Mutations in a minibinder against a bacterial DUF4911 domain-containing protein

The binder covered a mostly helical surface of the target, a bacterial DUF4911 domain-containing protein, where a nonpolar patch was bordered by charged and polar side chains. All structures and binding outcomes described here were computed, not measured.

Target sequence: MNPPTEIVLRTFKIEPKEIVFIKAILESYEGMVVMRTLEVGQPIIELLIAHDFSETIARVLEDLKKQVVLEEVPRPENAPSWP

Starting binder, 94 residues: SFFNFPNMPSEDLERAYKILVKESGKPPSPRNLVAIFLAAAFMGKKEALEDALESLREVKKRDPKLFEKVKEELFKEAEKHPKIRKSVEEVFKD

Predicted structure:
Amino acid sequence: MNPPTEIVLRTFKIEPKEIVFIKAILESYEGMVVMRTLEVGQPIIELLIAHDFSETIARVLEDLKKQVVLEEVPRPENAPSWP
Amino acid sequence: SFFNFPNMPSEDLERAYKILVKESGKPPSPRNLVAIFLAAAFMGKKEALEDALESLREVKKRDPKLFEKVKEELFKEAEKHPKIRKSVEEVFKD
Repeated sequence: MNPPTEIVLRTFKIEPKEIVFIKAILESYEGMVVMRTLEVGQPIIELLIAHDFSETIARVLEDLKKQVVLEEVPRPENAPSWP
Repeated sequence: SFFNFPNMPSEDLERAYKILVKESGKPPSPRNLVAIFLAAAFMGKKEALEDALESLREVKKRDPKLFEKVKEELFKEAEKHPKIRKSVEEVFKD
């Protein structure tokens, strides 16, 4: 049995013009969430969220949705594994 | 390498600042504190910068080790971005 830390994966379609803004905000929550870009053209981003911080990150995402398009989508089948 | 605030329009910086202040942890992480200060510094609004400076002064009193971590990151950013150098120097003024 590994450490009890659980993670949550959430995947979003966003507008290309907002990726820099979204990344800048999420980078301040290092240790709680990690962001990667799965598909540059759409783009689609994926968030790996530490379970213990899921409420905090959910509030950040709700604040983001007030200002940008942030459409939750199913994880693509071809998404790379997280290390 | 750390944050892309220098490349953001002022209106985006203000949006980012408000979210970061509202949704910082209890207590804020070193990264939260750095991001809040940088957003305020690049935004250039006097009141936001004064609020961020006061928060860091309270951190210095309460948790000097956390303050030193934040100081190190802020100096790294000041080396890259002369625009915020004076604001960062003000943090460490006695």

The patch comprised target V20, F21, A24, I25 and Y29, with E18, E27, S28, E30, R59, D63 and Q67 around it. The binder met this surface with its N-terminal loop, its first two helices and the loop between them. Each mutant was made from, and compared with, the current lead, initially the starting binder.

1. N to L at position 4 changed an N-terminal loop residue that lay against target V20. The L4 mutant was predicted to gain affinity and became the current lead. L4 packed on target K23 and A24, and binder M8 also reached A24, while binder F3 left S28. Leucine probably suited the methyl group of A24 and the aliphatic stem of K23 better than a polar amide would.

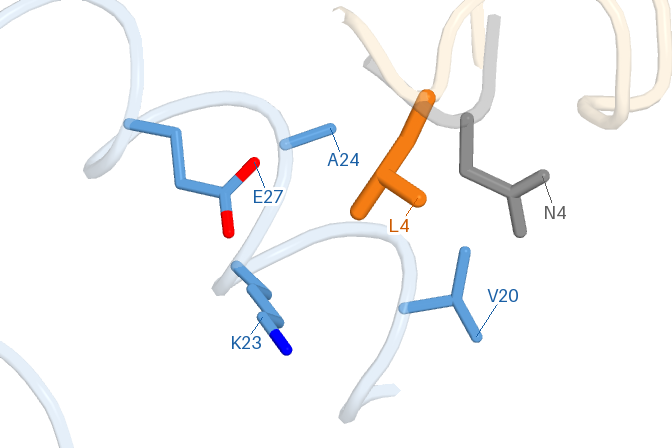
N to L at position 4 near target V20, K23, A24 and E27, with the old side chain gray, the new one orange and target residues blue. The close-ups each come from a single predicted structure, whose polar contacts are dashed; some don't hold up in repeat predictions, and the text doesn't count them.

2. E to L at position 23 altered the loop after helix 1. E23 formed a salt bridge with target R59, touched V60, sat near the like-charged D63 and hydrogen-bonded through its backbone to Y29. The mutation likely made the binder far looser, and it was not kept. No reliable binding arrangement emerged. A purely nonpolar side chain may have been poorly suited to the charged surroundings of R59 and D63.

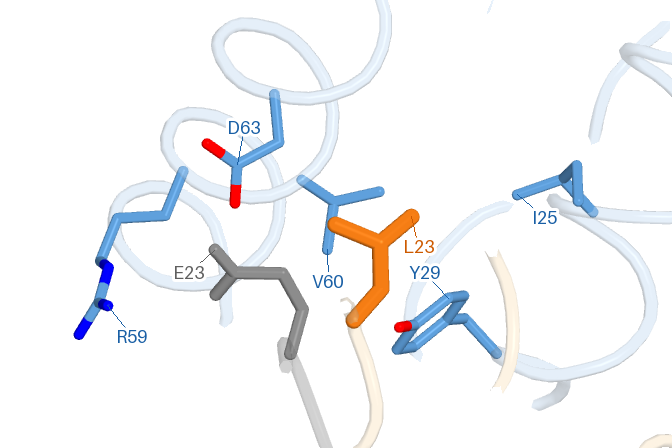
E to L at position 23, with target I25, Y29, R59, V60 and D63.

3. M to W at position 8 enlarged a loop residue resting on target F21 and A24. Carrying W8, the binder formed a weaker predicted interaction than the current lead, so M8 stayed. W8 added target V20 to its contacts, binder R15 hydrogen-bonded to Q67 and binder I19 reached F21. However, binder A16 and I19 both left I25, and binder R31 lost its hydrogen bond to the E27 backbone. The rigid indole may have displaced neighbors that flexible methionine accommodated.

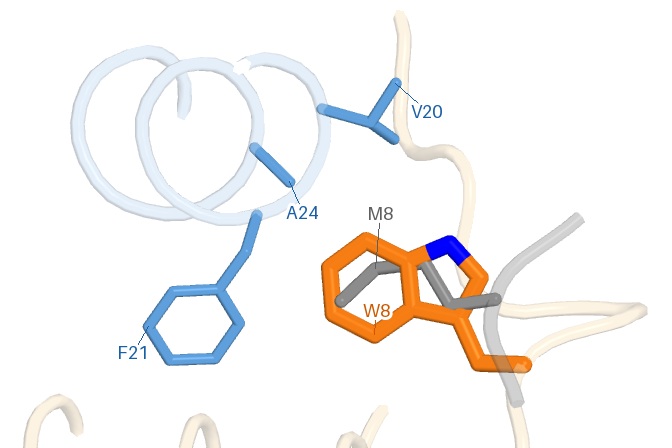
M to W at position 8, with target V20, F21 and A24.

4. L to F at position 20 modified a helix 1 residue packed against target Y29. The F20 mutant lost predicted affinity and was set aside. The ring touched target I25 and S28 as well as Y29, but binder A16 came away from I25. The wider contact probably came at the expense of the helix's close fit.

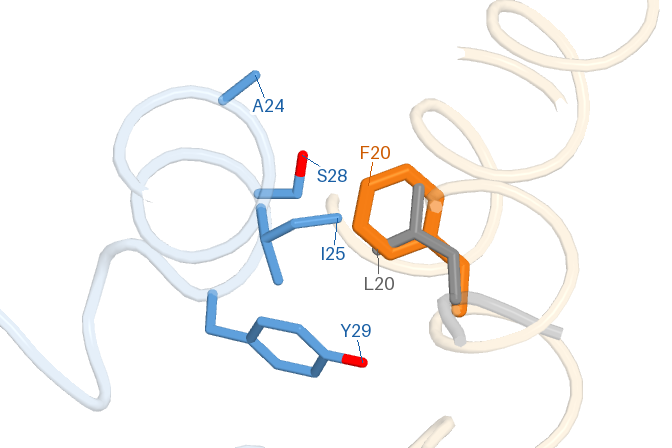
L to F at position 20, with target A24, I25, S28 and Y29.

5. N to V at position 32 replaced a helix 2 residue that hydrogen-bonded to the backbone of target S28. The mutation likely made the binder tighter, and this mutant, which also carried L4, became the current lead. V32 gave up the hydrogen bond and packed on target Y29. Covering the aromatic ring was apparently worth more than a polar contact that had to compete with water.

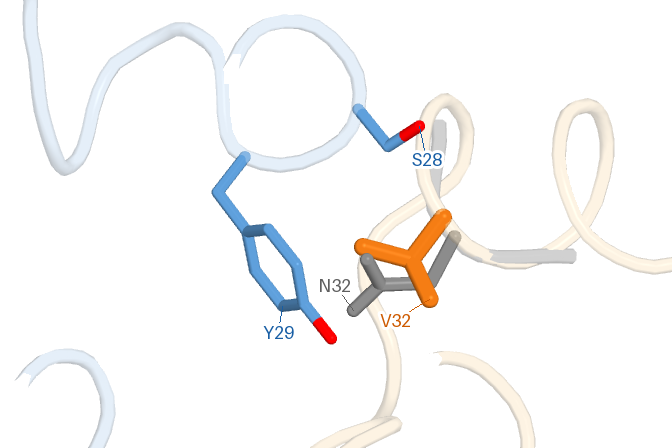
N to V at position 32, with target S28 and Y29.

6. F to G at position 2 removed an N-terminal side chain with no stable target contact. The modelled interaction roughly matched that of the current lead, which was retained. G2 only grazed target E27, and the phenyl ring seemed to have contributed little.

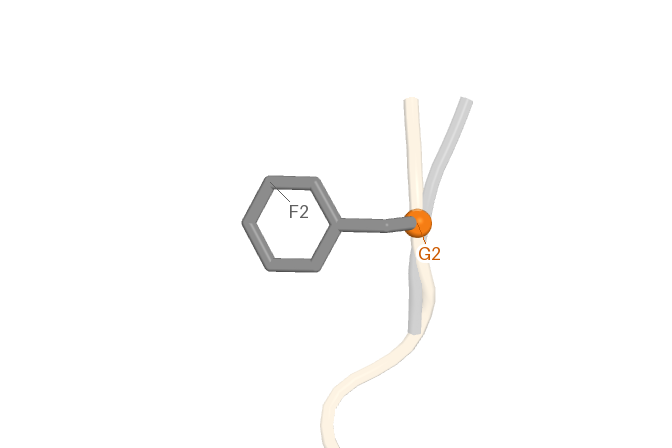
F to G at position 2, with no target residue close enough to draw.

7. V to S at position 32 placed a small polar residue where valine packed on target Y29. The S32 mutant was predicted to lose much affinity, and V32 stayed. S32 made a backbone-to-backbone hydrogen bond with target S28. Binder K26 gained a backbone hydrogen bond to T56 and binder P27 touched M32 and F53, while binder E23 lost its bond to Y29. Like asparagine, serine did not pack on Y29, which suggested that nonpolar bulk here helped seat the binder.

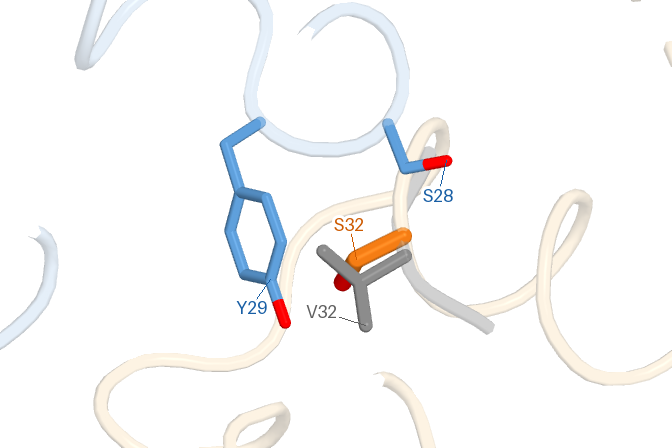
V to S at position 32, with target S28 and Y29.

8. R to F at position 15 changed a helix 1 residue that formed a salt bridge with target E18 and lay along F21 and Q67. The binder likely became far looser, and the mutation was dropped. Its placement on the target was uncertain. Phenylalanine could not pair with E18, and presumably could not substitute for arginine's long stem and charged tip.

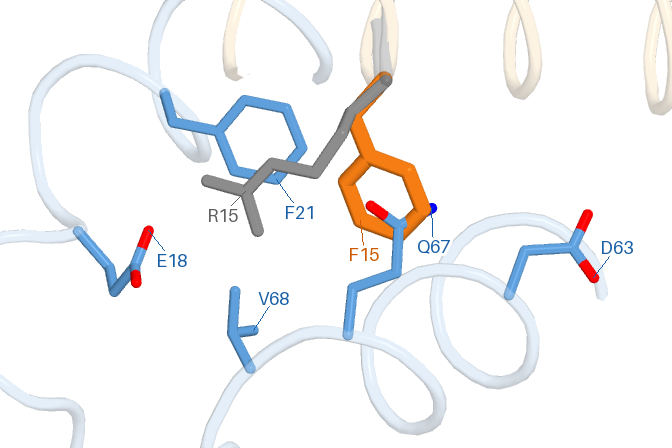
R to F at position 15, with the mutant laid onto the earlier design's pose beside target E18, F21, D63, Q67 and V68.

9. F to M at position 67 affected a helix 4 residue with no lasting target contact. With M67, the predicted interaction was about as strong as before, and the current lead stood. Methionine likewise stayed off the interface, where one nonpolar residue could apparently replace another.

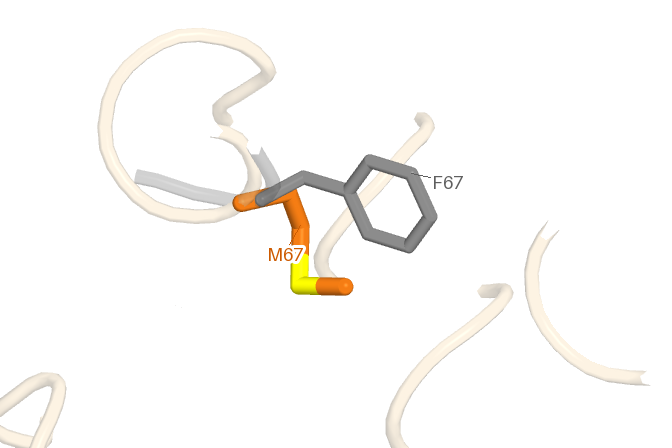
F to M at position 67, with no target residue within drawing range.

10. D to E at position 51 lengthened an acidic side chain in helix 3 that did not engage the target. The E51 mutant kept about the same predicted affinity and was not adopted. The charge was conserved, and E51 formed no stable contact either.

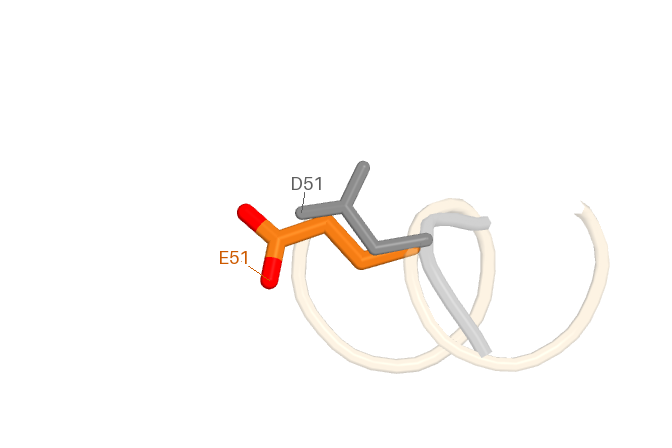
D to E at position 51, with no target residue near enough to show.

11. R to K at position 62 exchanged basic residues at another helix 3 site without steady target contact. The binder was likely neither tighter nor looser, and R62 remained. K62 also stayed clear of the target, consistent with a neutral exchange.

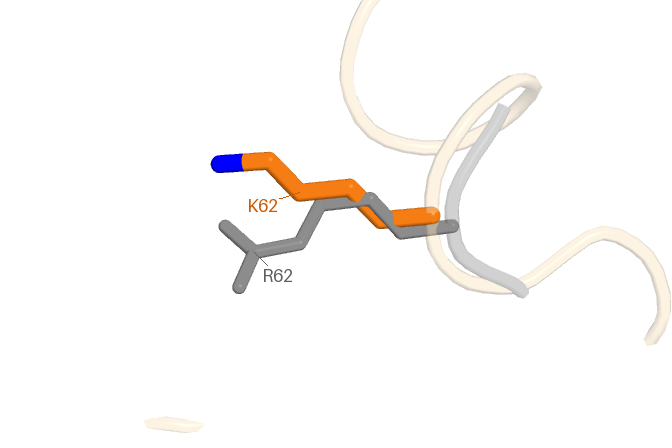
R to K at position 62, with no target residue close enough to appear.

12. F to V at position 5 shortened a loop residue that, in the current lead, only brushed target A24 and S28. Carrying V5, the binder formed a weaker modelled interaction, so F5 was kept. V5 had no persistent target contact, and binder A16 lost I25. Despite its light touch, F5 may have supported the packing nearby.

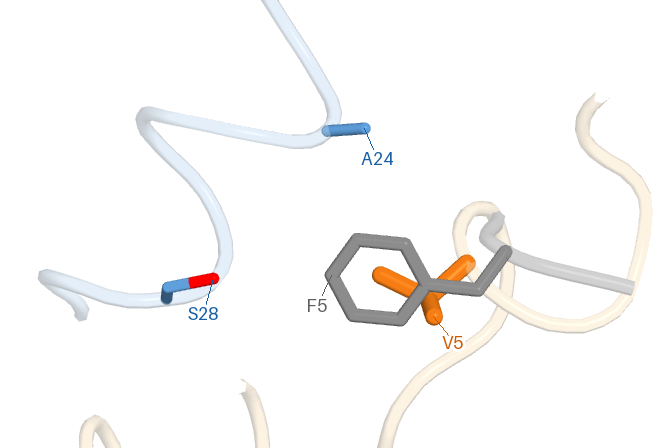
F to V at position 5, with target A24 and S28.

13. R to V at position 15 substituted a short, branched residue for the arginine that paired with target E18 and packed on F21 and Q67. The V15 mutant suffered a large loss of predicted affinity and was discarded. The binder adopted a different pose, with V15 against target S28 and E30. Together with the phenylalanine mutant, this suggested that R15 helped fix the binder's orientation.

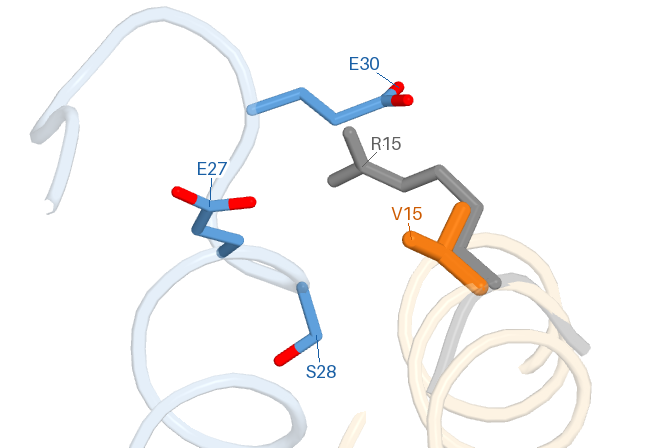
R to V at position 15, with the old binder laid onto the new pose beside target E27, S28 and E30.

14. A to L at position 16 added bulk to a helix 1 residue that sat against target I25. The mutation likely made the binder much looser, and A16 stayed. L16 touched both target A24 and I25, so lost contacts did not explain the result. The space between the helices may have been too narrow for leucine.

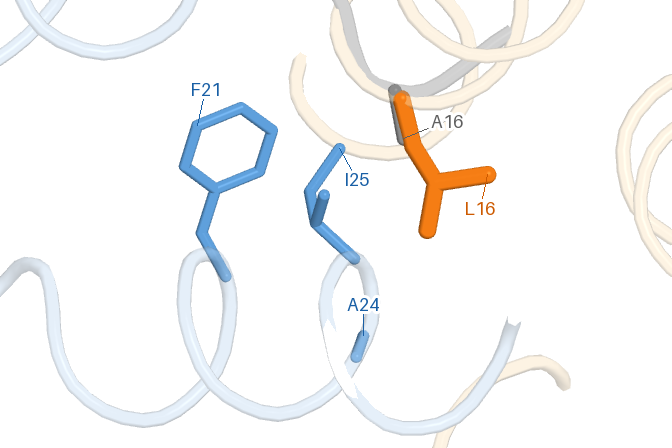
A to L at position 16, with target F21, A24 and I25.

15. F to W at position 5 enlarged the ring that skimmed target A24 and S28. The predicted interaction was weaker than that of the current lead, which was unchanged. W5 packed on target A24, and binder L4 gained V20, contacts that did not account for the loss. Since valine also fared worse, phenylalanine may have been the closest fit in size and shape.

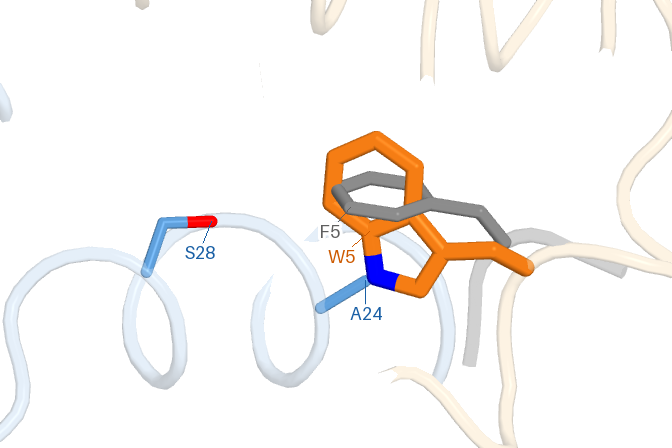
F to W at position 5, with target A24 and S28.

16. E to N at position 23 neutralized the residue that paired with target R59, touched V60 and D63, and bonded through its backbone to Y29. The N23 mutant roughly kept its predicted affinity, and E23 was retained. N23 preserved the Y29 and V60 contacts and hydrogen-bonded to D63, while binder F5 settled on A24 and binder K22 no longer packed on D63. The new bond and relief of charge repulsion may have offset the lost salt bridge. Set beside the leucine mutant, this pointed to polarity mattering more than charge.

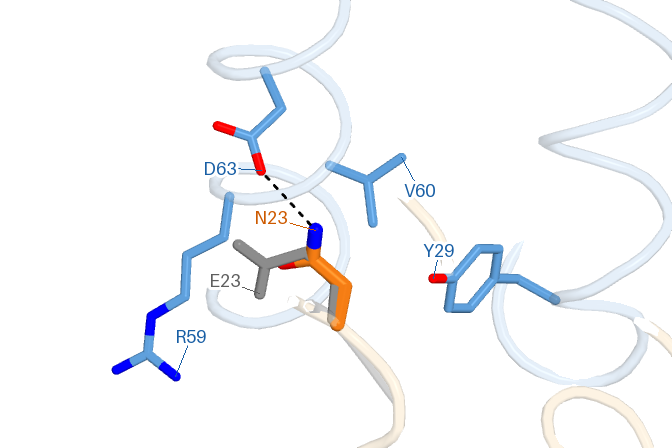
E to N at position 23, with target Y29, R59, V60 and D63.

The best design overall carried N to L at position 4 and N to V at position 32. It was predicted to bind far better than the starting binder, with a confidently modelled interface.

Final binder: SFFLFPNMPSEDLERAYKILVKESGKPPSPRVLVAIFLAAAFMGKKEALEDALESLREVKKRDPKLFEKVKEELFKEAEKHPKIRKSVEEVFKD

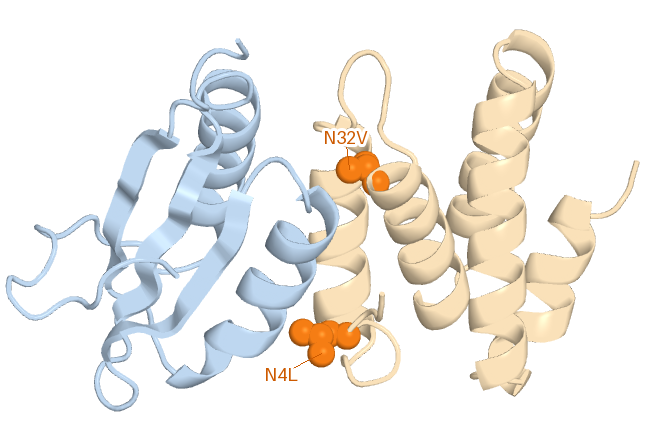
The final complex, with the target pale blue, the binder pale orange and the side chains that differ from the start as orange spheres.

The predictions favored moderately sized nonpolar side chains over the target's hydrophobic patch: binder L4 on K23 and A24, M8 on F21 and A24, and L20 and V32 on Y29. Target I25 was covered by the small A16 and by I19, which was not varied. Phenylalanine was preferred at binder position 5 over both valine and tryptophan.

Around the patch, the predictions favored arginine at binder position 15, facing target E18, and a polar residue, E or N, at position 23, near target R59 and D63. Binder K22 and R31 formed salt bridges with target D63 and E30, respectively, but were not tested. The changes to avoid were added bulk at binder positions 8, 16 and 20, nonpolar residues at 15 and 23, and polar residues at 32. Mutations at positions without stable target contact made little difference, and extra contacts alone did not ensure tighter predicted binding.